# Side-chain swaps in an antibody Fv against a phage terminase small subunit

The largely helical site on the P27 family phage terminase small subunit from Shewanella mixes nonpolar side chains with amides and charged groups. A binder has to cover the hydrophobic surface while leaving the polar groups either paired or open to water.

Target sequence: MKKLKWLPKPSEAFYKQVSKIIENTYSDTDDIDNVLMSMLAIELNEYVQAINELELNGSTITVKGANGYEVTKQAPAVQTKQAAFKNIIELLTKTGLLKDPLFRDGVRSENAFSDFLSKESEDI

Starting Fv sequence: VH: QVQLVQSGPEVKKPGTSMKISCKASGFTLLYHNTQWVRQARGQRLEWIGWITGISGKTNYAQKFQERVTITRDMSTSTAYMELSSLRSEDTAVYYCAASTVYLNIMVYWGQGTLVTVSS VL: DIQMTQSPSSLSASVGDRVTITCRASQSIGSYLNWYQQKPGRAPKLLIYAASNLASGVPSRFSGSGSGTDFTLTISSLQPEDFATYYCQQSYSTPFTFGQGTKLEIK

All structures here are predicted, and each outcome comes from scoring the modelled interface, not from measurement. Binder residues carry HC (heavy chain) or LC (light chain), and numbering is sequential along each chain. Each mutant is made from, and compared with, the incumbent, the best design so far.

## HC I54->S

HC I54, in CDR-H2, rests against target A13 and F14 and has a backbone hydrogen bond with target Q17. The serine mutant is far inferior by the score, and the starting design remains the incumbent. No reliable binding pose emerges, so new contacts cannot be assigned. A small polar side chain probably leaves the alanine and phenylalanine poorly covered.

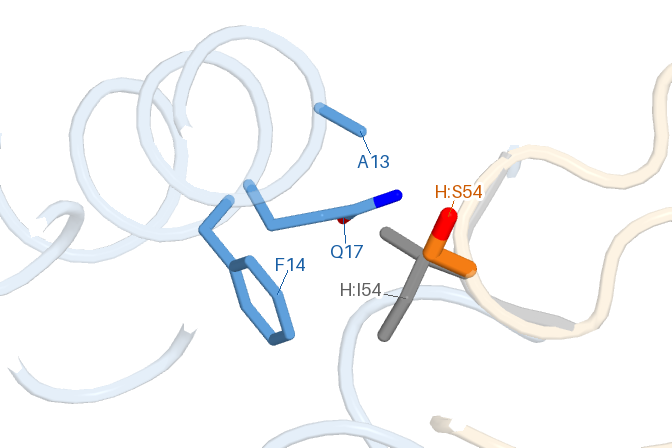
HC I54->S is overlaid on the earlier pose beside target A13, F14 and Q17, with the old side chain gray, the new one orange and target residues blue. Dashes in these pictures mark polar contacts in a single prediction; the text follows the consensus of the predictions, so the two can differ.

## HC Y31->F + HC H32->T

In CDR-H1, HC Y31 lies across target Y47, V48 and I51 and has a backbone hydrogen bond with target N52. HC H32 touches and hydrogen-bonds to target E55. By the score, the double mutant is greatly inferior and is discarded. Its placement on the target is uncertain. Threonine may be too short to reach the glutamate, or the tyrosine hydroxyl may matter, but the two effects cannot be separated.

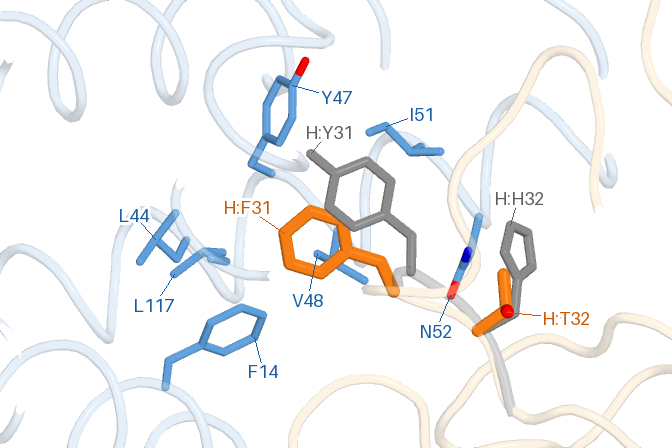
HC Y31->F + HC H32->T is overlaid on the earlier pose among target residues including Y47, V48, I51 and N52.

## LC Y49->L

The framework residue LC Y49 sits against target L56 and hydrogen-bonds to target N57. Leucine proves far inferior, so tyrosine stays. The prediction yields no dependable complex. Leucine is hydrophobic but has neither a flat ring nor a hydroxyl, so it plausibly cannot serve both the nonpolar neighbour and the amide.

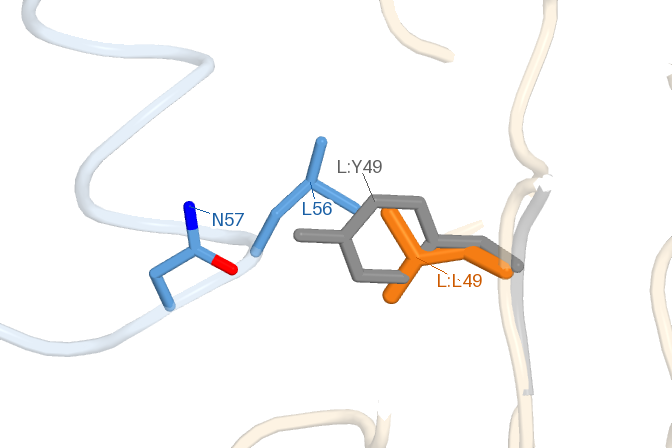
LC Y49->L is superimposed on the earlier pose with target L56 and N57.

## HC Y108->L

HC Y108, in CDR-H3, leans on target E55. This swap leaves the design far inferior by the score and is dropped. The mutant cannot be placed with confidence. A branched aliphatic group may cover the glutamate less well than a broad aromatic face does.

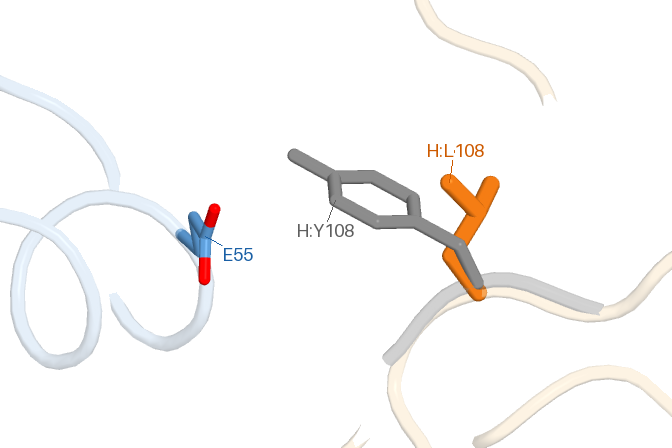
HC Y108->L is set on the earlier pose next to target E55.

## HC I105->V + LC A55->K

HC I105, in CDR-H3, presses against target L56, which LC A55 in CDR-L2 only grazes. The mutant scores about level with the incumbent, and neither swap is adopted. HC V105 keeps the leucine contact, LC K55 brushes target E55 and L56, and HC Y108 gains a hydrogen bond to target E55. Each swap may be neutral here, or a loss from one may offset a gain from the other.

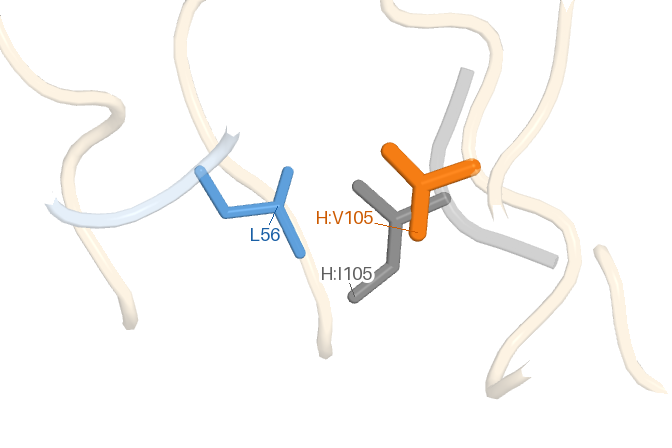
HC I105->V is shown with target L56.

## HC Y108->Q

Glutamine replaces the HC Y108 ring that lies against target E55. The result is inferior by a wide margin, and the incumbent stands. No trustworthy pose is found. An amide could in principle hydrogen-bond to glutamate, so polarity alone seems not to replace the size and rigidity of tyrosine.

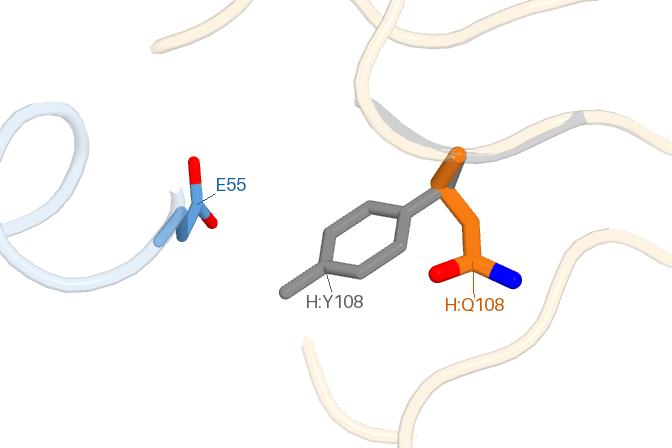
HC Y108->Q is overlaid on the earlier pose beside target E55.

## HC T100->V

HC T100, in CDR-H3, contacts target N52 and L56. By the score, valine is far inferior, and threonine is retained. The binding geometry is left unresolved. Because the two side chains are nearly the same size, the hydroxyl probably matters, perhaps by suiting the polar surroundings or supporting the loop. The incumbent shows no hydrogen bond from it to the target, so the contacts do not settle the cause.

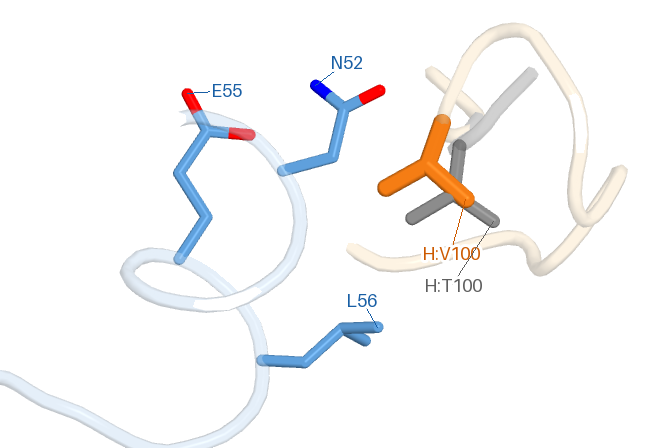
HC T100->V is shown with target N52, E55 and L56.

## HC Y108->V

This swap puts a small, beta-branched residue where HC Y108 meets target E55. The mutant is greatly inferior by the score and is set aside. It too lacks a credible pose. With leucine, glutamine and valine all faring badly, the likeliest requirement is the tyrosine ring, whether for contact or for loop shape, although no other aromatic residue is tested.

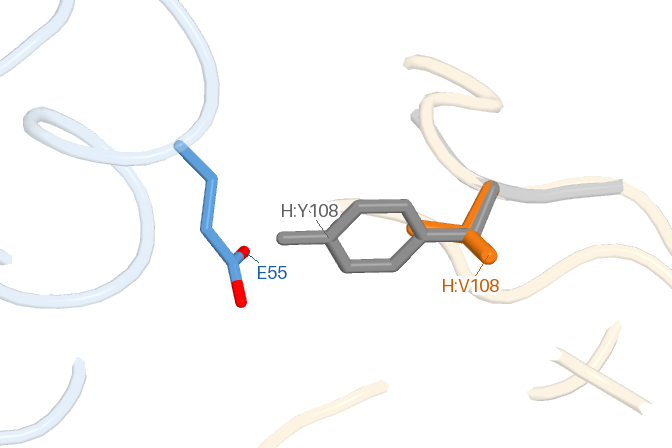
HC Y108->V is superimposed on the earlier pose near target E55.

## HC Y102->H + HC V107->I

Within CDR-H3, HC Y102 has no consistent contact with the target, while HC V107 touches target L56. The pair is superior by the score, and this mutant becomes the incumbent.

HC H102 fits against target P10 and Q49 and hydrogen-bonds to target N45. HC I107 keeps target L56 and also reaches target E55. The smaller, polar imidazole appears to suit the amide-rich patch, and the extra carbon of isoleucine may fill spare room. Both positions gain contacts, so neither swap can take sole credit.

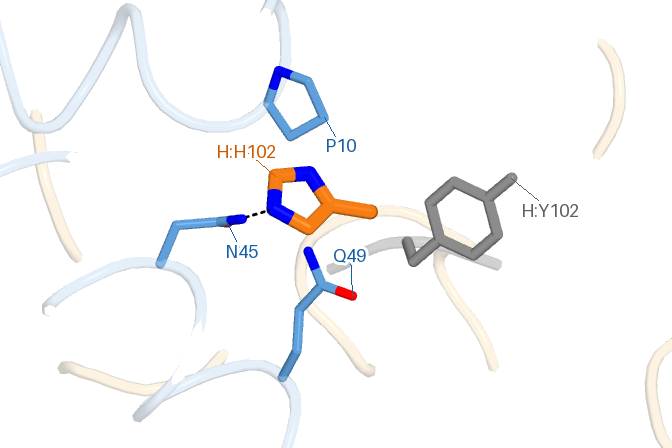
HC Y102->H is shown among target P10, N45 and Q49.

## LC S91->T

LC S91, in CDR-L3, makes no lasting contact with the target. The score is essentially unchanged with threonine, and serine stays. LC T91 does not engage the target either, which probably explains why the added methyl group matters little.

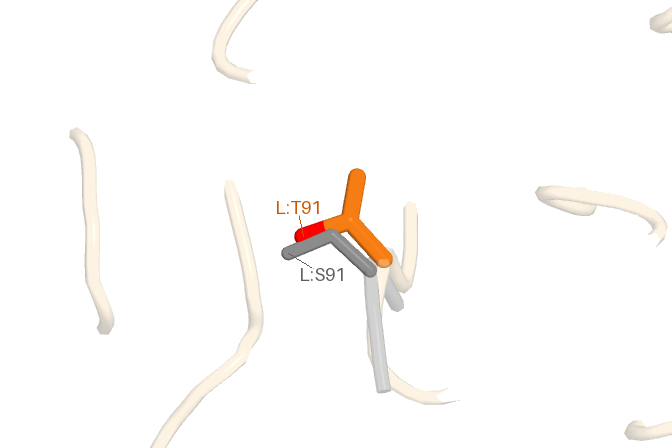
LC S91->T is shown with no target residue close enough to draw.

## HC T28->S

HC T28 lies in CDR-H1 without a stable partner on the target. Mutant and incumbent are roughly equivalent, so the swap is not kept. HC S28 is likewise unengaged. The hydrogen bond from HC Y108 to target E55 appears again, once more without a net benefit.

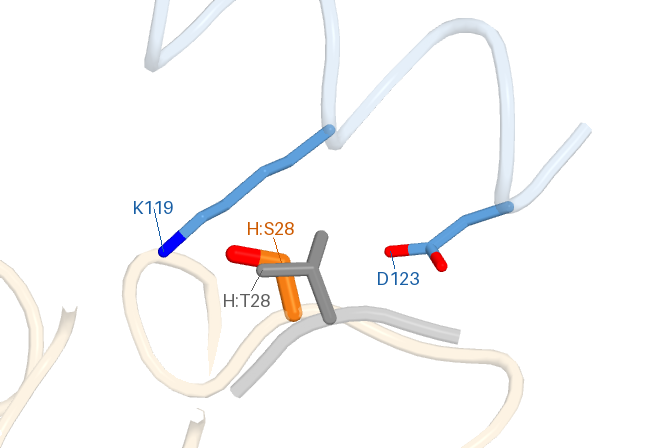
HC T28->S is shown with target K119 and D123.

## HC S55->Q + HC K57->D

In CDR-H2, HC S55 makes only glancing contact with target Q17, and HC K57 sits near the like charge of target K16. The score shows a near tie, leaving the incumbent in place. HC Q55 now lies against target A13, while HC D57 finds no steady partner. Added packing and relief of repulsion might be expected to help, and the contacts do not explain why they bring no gain.

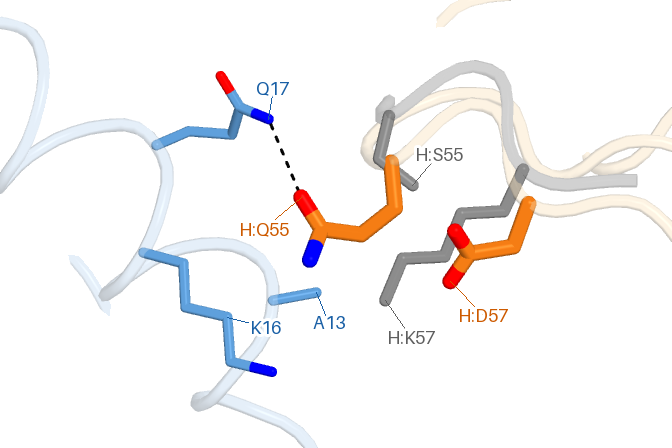
HC S55->Q + HC K57->D is shown with target A13, K16 and Q17.

## LC A55->K

LC A55, which just skims target L56, is now changed on its own. Lysine is superior by the score and is carried forward. LC K55 settles against target L56, probably using its methylene chain to cover surface that alanine cannot reach. The earlier mutant containing this swap also carried HC V105 and lacked HC H102 and HC I107, so either difference could account for its level result.

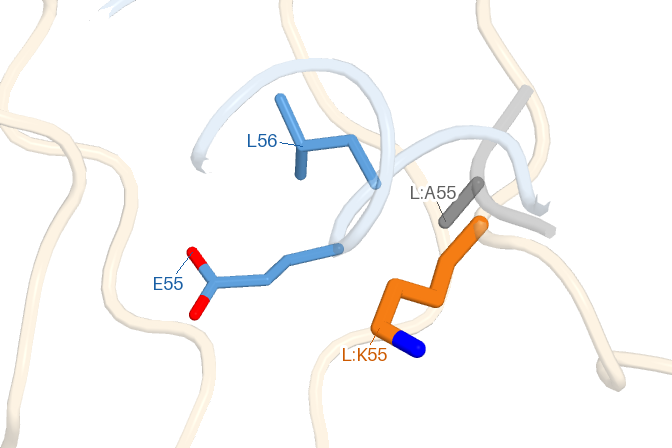
LC A55->K is shown beside target E55 and L56.

## HC T100->S + HC I107->F

HC T100 abuts target N52 and L56, and HC I107 covers target E55 and L56. Together the swaps are far inferior by the score, and both are rejected. No convincing complex is predicted. Phenylalanine may be too bulky, or serine may lose useful methyl packing. Given the earlier valine result, HC T100 may need both its methyl and its hydroxyl, but this pair cannot establish that.

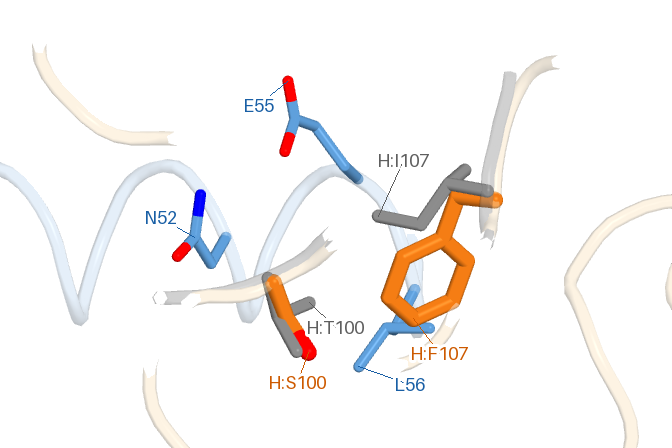
HC T100->S + HC I107->F is overlaid on the earlier pose with target N52, E55 and L56.

## HC K57->E

HC K57 holds no persistent target contact in the incumbent. The glutamate mutant is superior by the score and takes over as incumbent. HC E57 forms a salt bridge with target K16. Aspartate, tested alongside HC S55->Q in an earlier background, carries the same charge but forms no bridge, which suggests that the extra methylene of glutamate supplies the necessary reach.

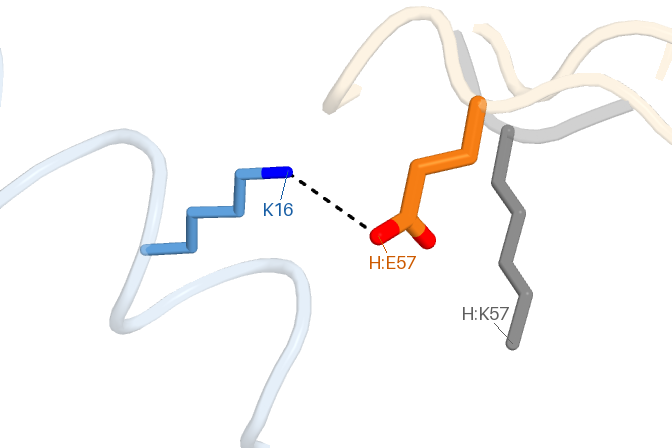
HC K57->E is shown with target K16.

## HC K57->E + HC Y102->H + HC V107->I + LC A55->K

The best design carries these four swaps and is far superior to the starting Fv by the score. Its interface is predicted with moderate confidence, and whether it really binds is unknown.

Final sequence: VH: QVQLVQSGPEVKKPGTSMKISCKASGFTLLYHNTQWVRQARGQRLEWIGWITGISGETNYAQKFQERVTITRDMSTSTAYMELSSLRSEDTAVYYCAASTVHLNIMIYWGQGTLVTVSS VL: DIQMTQSPSSLSASVGDRVTITCRASQSIGSYLNWYQQKPGRAPKLLIYAASNLKSGVPSRFSGSGSGTDFTLTISSLQPEDFATYYCQQSYSTPFTFGQGTKLEIK

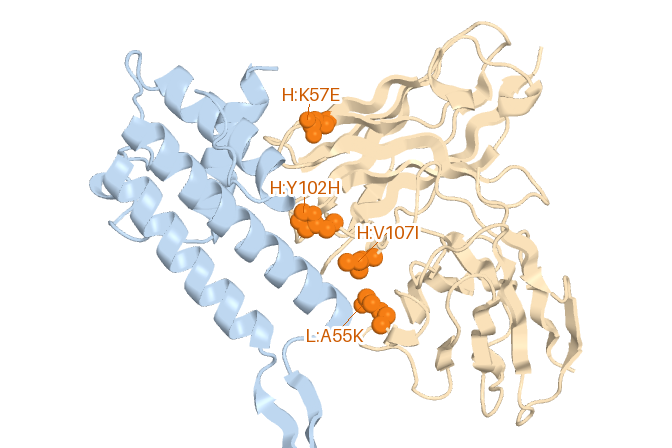
The whole final complex is shown with the target pale blue, the binder pale orange and the side chains that differ from the start as orange spheres.

The predictions favor a binder that surrounds target L56 with close packing while pairing the polar groups around it. HC T100, HC I105, HC I107, LC Y49 and LC K55 enclose that leucine, and LC S56 hydrogen-bonds to it backbone to backbone. Target E55 receives packing from HC Y108, a hydrogen bond from HC H32 and, in the final model, another to its backbone from LC K55. LC Y49 supplies a partner for target N57, while HC Y31 and HC V101 have backbone hydrogen bonds with target N52.

Farther out, the favored design keeps an aromatic ring at HC 31 over target Y47, V48 and I51, and a hydrophobic side chain at HC 54 over target A13 and F14. It pairs histidine at HC 102, facing target N45, with isoleucine at HC 107, and has an acid at HC 57 long enough to reach target K16. HC L30 and HC M74 cover target S114, L117 and S118, although their importance is untested.

The predictions disfavor serine at HC 54, valine at HC 100, and loss of the tyrosine ring at LC 49 or HC 108. They also count against HC Y31->F + HC H32->T and HC T100->S + HC I107->F as pairs. Conservative swaps away from the interface change little, and the predicted gains come from adding contacts while preserving those already present.